Engineer: The target is addiction module toxin RelE from an Anaerolineae bacterium: MSYKVVLASSFKKCVKRLKKRYPRVNKDVTEVVHELVIDPTIGAVIPGGEGTRKIRVRNSDAGKGKRGGYRLIYFVSEGREPLIYLLLLYSKADQSDVTQQELSALLAEISGDLEA

The starting antibody Fv, numbered sequentially along each chain: VH: EVQLQQPGPVLVKPGASVRMSCKASGYTFTKHNINWVKQSHGKSLEWIGIIYTKSGEAKYNQKFKGKATLTVDTSSSTAYMELNSLTSEDSAVYYCTRNKRFPGSNIILDYWGQGTSVTVSS VL: DVVLTQTPLSLPVNIGDQASISCKSTKSKLKYPRSGQPDWYLQKPGQSPQLLIYLDFFQGSGVPDRFSGSGSGTDFTLKISRVEAEDLGVYYCFQDGPIPTFGSGTKLEIK

The predicted pose of the binder on its target:
Amino acid sequence: MSYKVVLASSFKKCVKRLKKRYPRVNKDVTEVVHELVIDPTIGAVIPGGEGTRKIRVRNSDAGKGKRGGYRLIYFVSEGREPLIYLLLLYSKADQSDVTQQELSALLAEISGDLEA
Amino acid sequence: EVQLQQPGPVLVKPGASVRMSCKASGYTFTKHNINWVKQSHGKSLEWIGIIYTKSGEAKYNQKFKGKATLTVDTSSSTAYMELNSLTSEDSAVYYCTRNKRFPGSNIILDYWGQGTSVTVSS
Amino acid sequence: DVVLTQTPLSLPVNIGDQASISCKSTKSKLKYPRSGQPDWYLQKPGQSPQLLIYLDFFQGSGVPDRFSGSGSGTDFTLKISRVEAEDLGVYYCFQDGPIPTFGSGTKLEIK
Repeated sequence: MSYKVVLASSFKKCVKRLKKRYPRVNKDVTEVVHELVIDPTIGAVIPGGEGTRKIRVRNSDAGKGKRGGYRLIYFVSEGREPLIYLLLLYSKADQSDVTQQELSALLAEISGDLEA
Repeated sequence: EVQLQQPGPVLVKPGASVRMSCKASGYTFTKHNINWVKQSHGKSLEWIGIIYTKSGEAKYNQKFKGKATLTVDTSSSTAYMELNSLTSEDSAVYYCTRNKRFPGSNIILDYWGQGTSVTVSS
Repeated sequence: DVVLTQTPLSLPVNIGDQASISCKSTKSKLKYPRSGQPDWYLQKPGQSPQLLIYLDFFQGSGVPDRFSGSGSGTDFTLKISRVEAEDLGVYYCFQDGPIPTFGSGTKLEIK
């Protein structure tokens, strides 16, 4: 399956903020996206997330840190045009988890652009 | 340095065919796909199609199916486009352009040839 | 079918001005339609197009920071924070999709 990658507005805002502290964030994201294109199911399904998934992303700017990297929230759309939506990126230092309300808002964002 | 070398201008008669080359250098040819783009004089750009340089498979804009044929010769790092049954509407500049390596299958046109000008006149 | 409409058609500026170029696409009928976020290309007089911004976010190779993309949904903008003489030419937005499509073009020119 050949996936195209789509960057949600929330994802772009997050990366822009994170890049101020972590200059290599684009490289770190690109590496995990490479894995997702091969197998988009490697991220864990988020309970109550309406099909959203979460995957760990190494933070190469943070040095040796066990599990304190980034988390990438993403959504996979199968169909005539297979797509991987990058929805949110956050550092574990800034945020420990996402709420169902946040996940619903992220999905509405990529759907609601048709309505807005 | 990445280069896509295209031949200079050609003048052809209506009803003829033309085959133009796109010689790639400065990178591993089969690691990047090649797209073709038409620019009519004073008009916007139109995507013609993509050739997957590793497999030799091509995909086309429906508008150009039957008009354009895309091929590759990996041994010479060269992509080709043939246009058949030429009319005055085919008079344009034709670019070959390289697809950037990116994890997704997104079309991102990072390097362009200088273009081949095709003029169809009687 | 996707149509990309750019405004303005011609944008006269002075060196040092900020410039903004709009690209609007037709709305998709798909539930999750964002497969073709705009790339931006510049075609200088007598030259081939060159990549400036891809996926409405990333700089092309060697592209200065004064170029930036923004927008969402069907409405996208390319901004040039301080126009230089080398920025003159025609700007095209591009959307990858079922049929990859270029915008109508915006000519940036000196007043």

Analyst: All structures and outcomes here are computed predictions, not measurements.

Engineer: One candidate has heavy-chain glycine in place of Pro103 and aspartate in place of Asn106, with light-chain tyrosine in place of Asp56 and glutamate in place of Gly97. On the target, Pro103 touches Thr30, Val33 and His34, Asn106 hydrogen-bonds to Val5's backbone, Asp56 pairs with Lys12, and Gly97 grazes Lys4. Your best estimate for binding?

Analyst: Weaker, by this estimate. The pose shifts, and the helix packing at 103, the bond at 106 and the salt bridge at 56 disappear. Any could contribute.

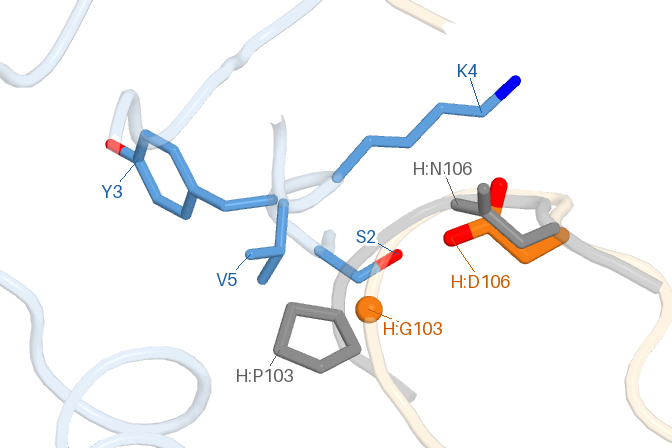
Heavy-chain Gly103 and Asp106 near target Ser2 to Val5, old binder overlaid on the new pose, with old side chains gray, new ones orange and target residues blue. These views use one predicted model apiece and draw its polar contacts as dashes; the text goes by what most predictions agree on, which may be fewer bonds.

Engineer: Take glycine in place of heavy-chain Ser105, which hydrogen-bonds to target Ser2 and Tyr3, and valine in place of light-chain Gln37, which bonds to target Leu7's backbone. Is this candidate expected to bind less well than the parent?

Analyst: Yes, much weaker binding is predicted. Gly105 keeps only the backbone bond with Tyr3, and Val37 merely touches target Val6. Valine has no amide to bond with that strand, a plausible cost.

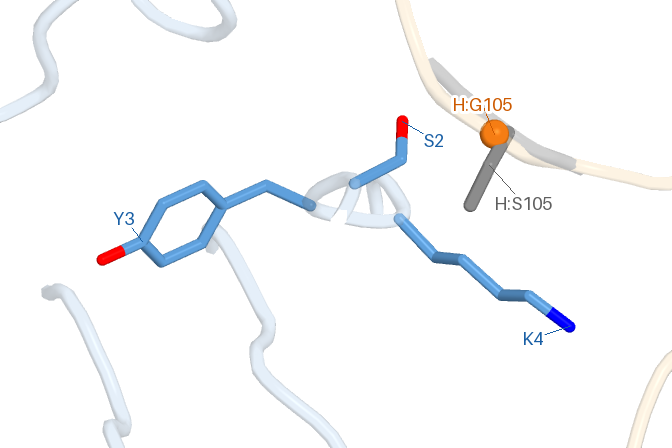
Heavy-chain Gly105 beside target Ser2, Tyr3 and Lys4.

Engineer: How would heavy-chain tyrosine in place of Phe102 and glutamine in place of Gly104 fare? Phe102 rests on target Val5, which Gly104 skims.

Analyst: Likely on par with the parent. Tyr102 reaches target His34, Val37 and Ile38 while heavy-chain Pro103 leaves that helix for Val5, apparently an even trade.

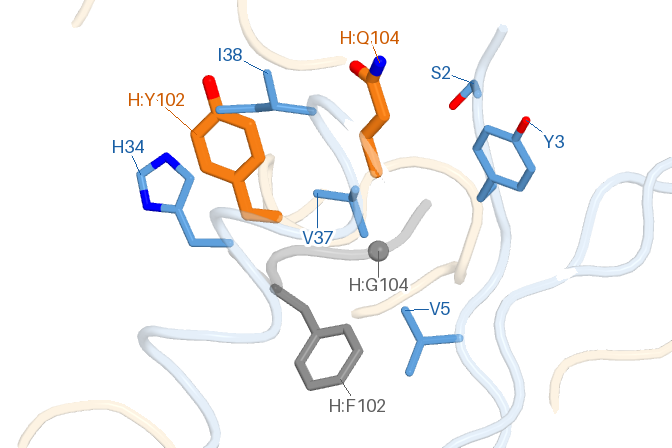
Heavy-chain Tyr102 and Gln104 with target Ser2, Val5, His34, Val37 and Ile38.

Engineer: Suppose we put lysine in place of that same Gly104, and serine in place of light-chain Phe57, which covers target Leu7, Lys12 and Val15. An upgrade?

Analyst: No, a large predicted downgrade, with no reliable docking. Serine is probably too small and polar for that hydrophobic patch, though lysine may share the blame.

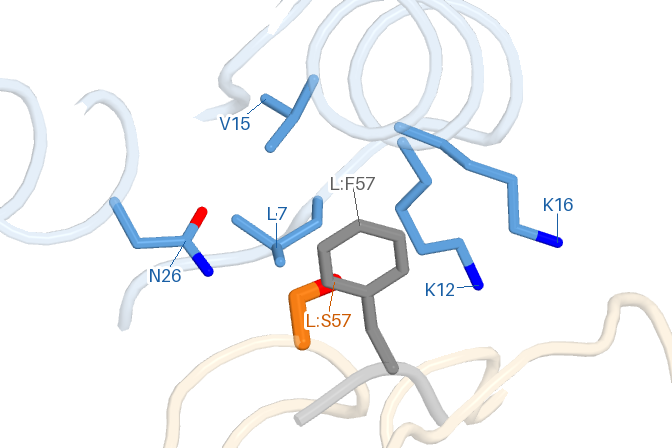
Light-chain Ser57 with target Leu7, Lys12 and Val15.

Engineer: What is your estimate for light-chain arginine in place of Lys27, tyrosine in place of Phe57, proline in place of Phe58 and serine in place of Gly97? Both phenylalanines contact target Leu7; the others hardly reach the target.

Analyst: Binding weakens greatly, by this estimate. The antibody docks differently, with Tyr57 on target Gly51 and the other three making no lasting contact. Disturbing both Leu7 partners may remove an anchor.

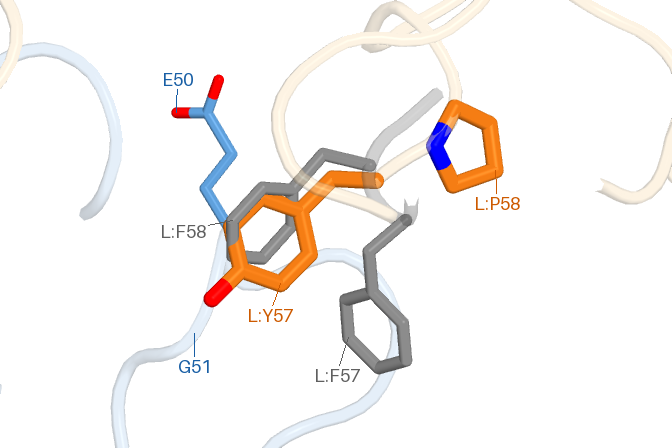
Light-chain Tyr57 and Pro58 with target Glu50 and Gly51, old binder overlaid on the new pose.

Engineer: Would predicted binding fall with tyrosine in place of heavy-chain Asn106, on target Lys4 and Val5, and leucine in place of light-chain Phe58, on Leu7?

Analyst: Yes, far weaker binding is expected. Tyr106 keeps its contacts, but Leu58 moves to target Asn26, and heavy-chain Ser105 loses its backbone pairing with Tyr3. Either mutation could drive the shift.

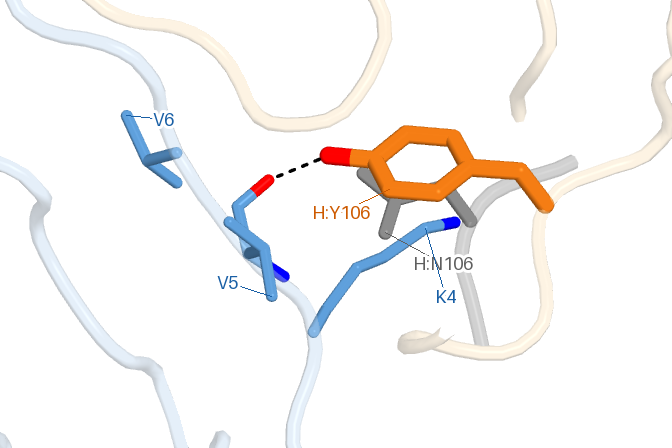
Heavy-chain Tyr106 beside target Lys4, Val5 and Val6.

Engineer: Consider asparagine in place of heavy-chain Ser105, with light-chain threonine in place of Pro33, valine in place of Phe58 and lysine in place of Gly97. Ser105 holds target Ser2 and Tyr3, Phe58 meets Leu7, and the others have only glancing contacts. How would that fare?

Analyst: Likely far worse than the parent. No dependable pose emerges, so contacts cannot identify the cause.

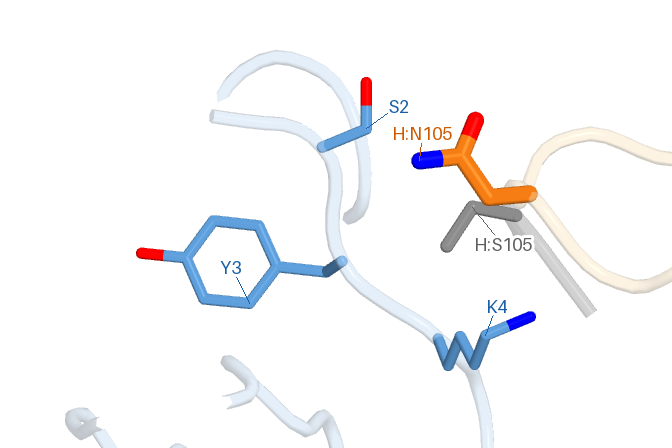
Heavy-chain Asn105 with target Ser2, Tyr3 and Lys4.

Engineer: Would light-chain threonine in place of Ser28, which has no stable contact, and serine in place of Phe58, on target Leu7, be an upgrade?

Analyst: No, a steep predicted downgrade. Ser58 only brushes target Asn26, and light-chain Gln37 releases Val6 and Leu7. The aromatic ring may help seat the light chain.

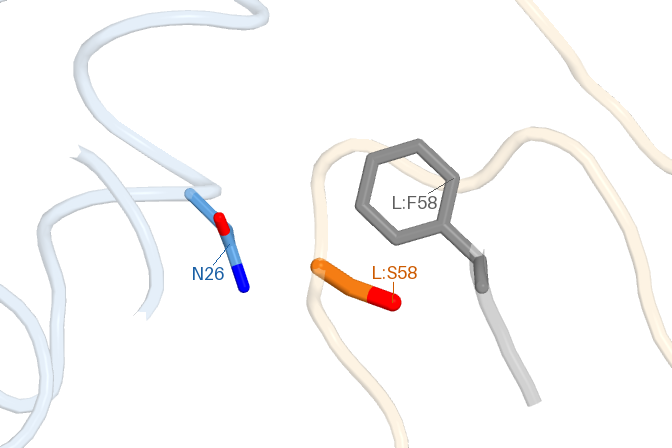
Light-chain Ser58 near target Asn26, old binder overlaid on the new pose.

Engineer: Your estimate for leucine in place of heavy-chain Pro103, on target Thr30, Val33 and His34, and isoleucine in place of light-chain Phe57, on Leu7, Lys12 and Val15?

Analyst: Binding strengthens, by this estimate, and this becomes the parent. Leu103 makes only light contact. Ile57 keeps all three partners and adds a backbone hydrogen bond to target Asn26, while light-chain Arg34 gains one to Asp113. A compact hydrophobe may let the pose settle better, though neither mutation is isolated.

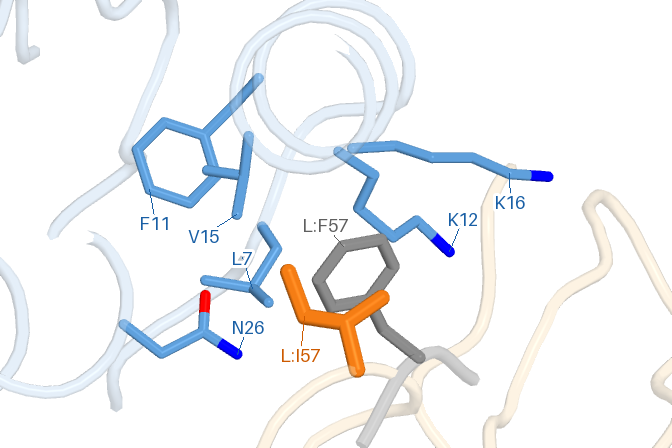
Light-chain Ile57 among target Leu7, Lys12, Val15 and Asn26.

Engineer: Is binding expected to weaken with light-chain isoleucine in place of both Pro33, now on target Val6, and Leu55, on Leu7?

Analyst: Yes, much weaker binding is predicted. Ile55 still meets Leu7, but Ile33 loses contact and neighboring Arg34 loses its backbone bond to target Asp113. Proline's rigidity may hold that loop in shape.

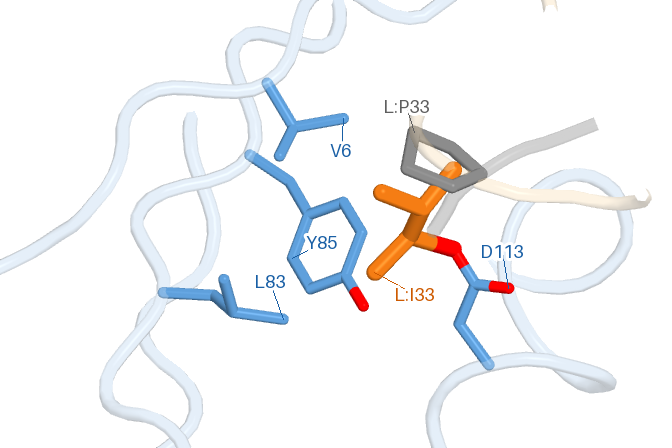
Light-chain Ile33 with target Val6, Leu83, Tyr85 and Asp113.

Engineer: Consider heavy-chain aspartate in place of Lys31, tyrosine in place of Phe102 and glycine in place of Ser105, plus tyrosine in place of light-chain Ser35. Lys31 has no lasting contact; on the target, Phe102 touches Val33 and His34, Ser105 bonds to Ser2 and Tyr3, and Ser35 to Ser9. How would that fare?

Analyst: Likely better than the parent, so all four carry forward. Tyr102 lies against target His34 and Ile38, and light-chain Arg34 gains Val6 packing and a Glu81 salt bridge, perhaps outweighing lost bonds. The other three new residues make little or no contact. Gly105's presence here suggests that losing light-chain Gln37 explains the earlier decline.

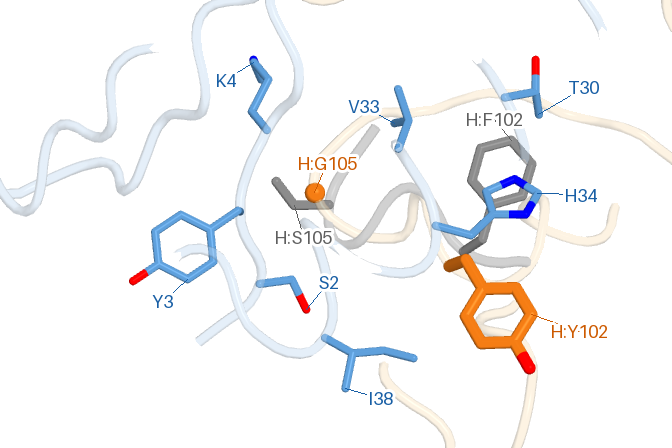
Heavy-chain Tyr102 and Gly105 with target Ser2, Tyr3, His34 and Ile38.

Engineer: Suppose the light chain takes glutamate in place of Arg34, valine in place of Gln37, isoleucine in place of Asp56 and histidine in place of Phe58. On the target, these engage Glu81 and Asp113, the Val5 and Leu7 backbone, Lys12, and Asn26, respectively. An upgrade?

Analyst: No, a major predicted downgrade, without a credible pose. Glu34 would face two acidic residues, and Ile56 cannot form a salt bridge; both probably hurt.

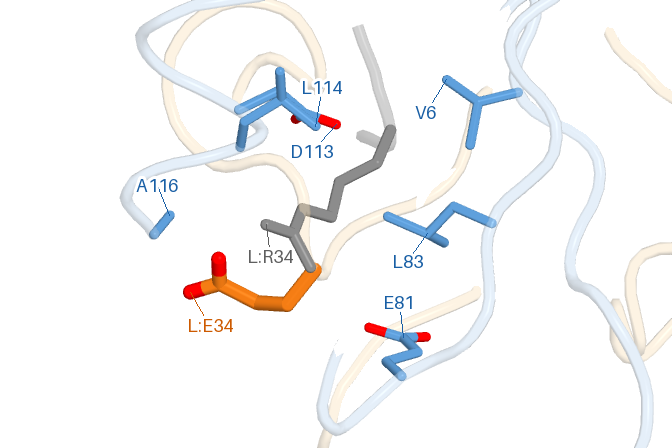
Light-chain Glu34, overlaid on the parent's pose, near target Val6, Glu81 and Asp113.

Engineer: Your estimate for light-chain asparagine in place of Tyr32, alanine in place of Gln37, glycine in place of Tyr54 and valine in place of Leu55? Tyr32 rests on target Gly112 and Asp113, Gln37 bonds to Val5 and Leu7, Tyr54 grazes Thr30, and Leu55 touches Leu7.

Analyst: Binding weakens sharply, by this estimate, and docking is uncertain. Every side chain shrinks, presumably sacrificing packing along with glutamine's hydrogen bonds.

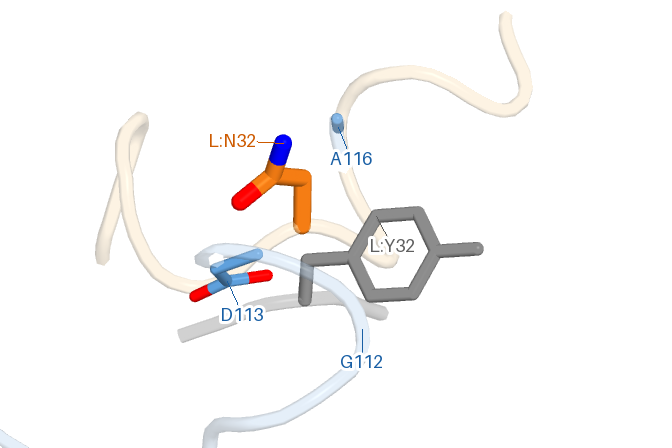
Light-chain Asn32 with target Gly112, Asp113 and Ala116.

Engineer: Take heavy-chain threonine in place of Gly105 and lysine in place of Asn106, with light-chain aspartate in place of Pro33 and arginine in place of Leu55. Gly105 skims the target's N-terminus; the others contact Lys4 and Val5, Asp113, and Leu7, respectively. Is this candidate expected to bind less well than the parent?

Analyst: Yes, far weaker binding is predicted, with no trustworthy pose. Lys106 near target Lys4 and Asp33 near target Asp113 could repel, and Arg55 brings charge to a hydrophobic spot.

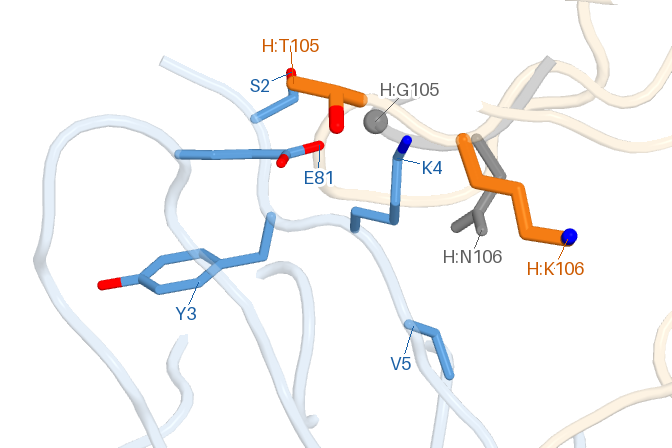
Heavy-chain Thr105 and Lys106, overlaid on the parent's pose, near target Ser2 to Val5.

Engineer: How would light-chain arginine in place of Tyr54, grazing target Thr30, and leucine in place of Phe58, on Asn26, fare?

Analyst: Likely much worse than the parent. Arg54 finds no stable partner. Leu58 reaches target Leu7, Phe11 and Val29, but the pose shifts, apparently at the cost of light-chain backbone bonds to Asp113 and Lys12.

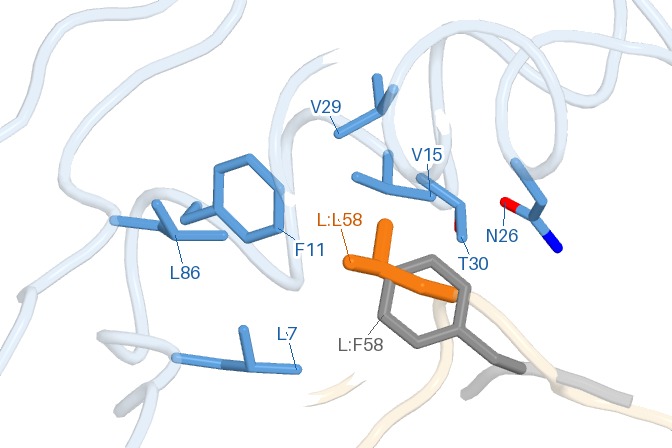
Light-chain Leu58 among target Leu7, Phe11, Asn26 and Val29.

Engineer: Which design comes out best?

Analyst: The one with heavy-chain Asp31, Tyr102, Leu103 and Gly105 and light-chain Tyr35 and Ile57, predicted to bind far better than the start: VH: EVQLQQPGPVLVKPGASVRMSCKASGYTFTDHNINWVKQSHGKSLEWIGIIYTKSGEAKYNQKFKGKATLTVDTSSSTAYMELNSLTSEDSAVYYCTRNKRYLGGNIILDYWGQGTSVTVSS VL: DVVLTQTPLSLPVNIGDQASISCKSTKSKLKYPRYGQPDWYLQKPGQSPQLLIYLDIFQGSGVPDRFSGSGSGTDFTLKISRVEAEDLGVYYCFQDGPIPTFGSGTKLEIK

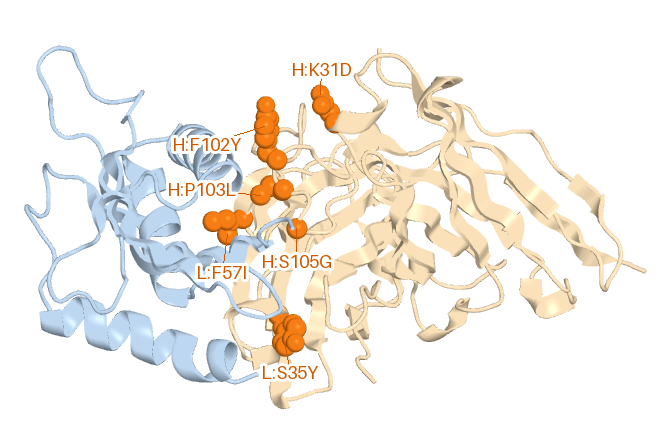
The final complex, target pale blue and binder pale orange, with changed side chains as orange spheres.

Engineer: What does this target want?

Analyst: The predictions favor amides, heavy-chain Asn106 and light-chain Gln37, bonding to the target's backbone at Val5 and Leu7. They favor hydrophobic light-chain Leu55 and Ile57 over Leu7, an aromatic at heavy-chain 102 against His34, and complementary light-chain charges: Arg34 for Glu81 and Asp113, Asp56 for Lys12, and Asp96 for Lys4.

They disfavor like charges at those sites and small polar groups on the hydrophobic patch. Every candidate replacing light-chain Pro33, Gln37, Leu55 or Phe58 is predicted to bind far worse, though none changes those positions alone.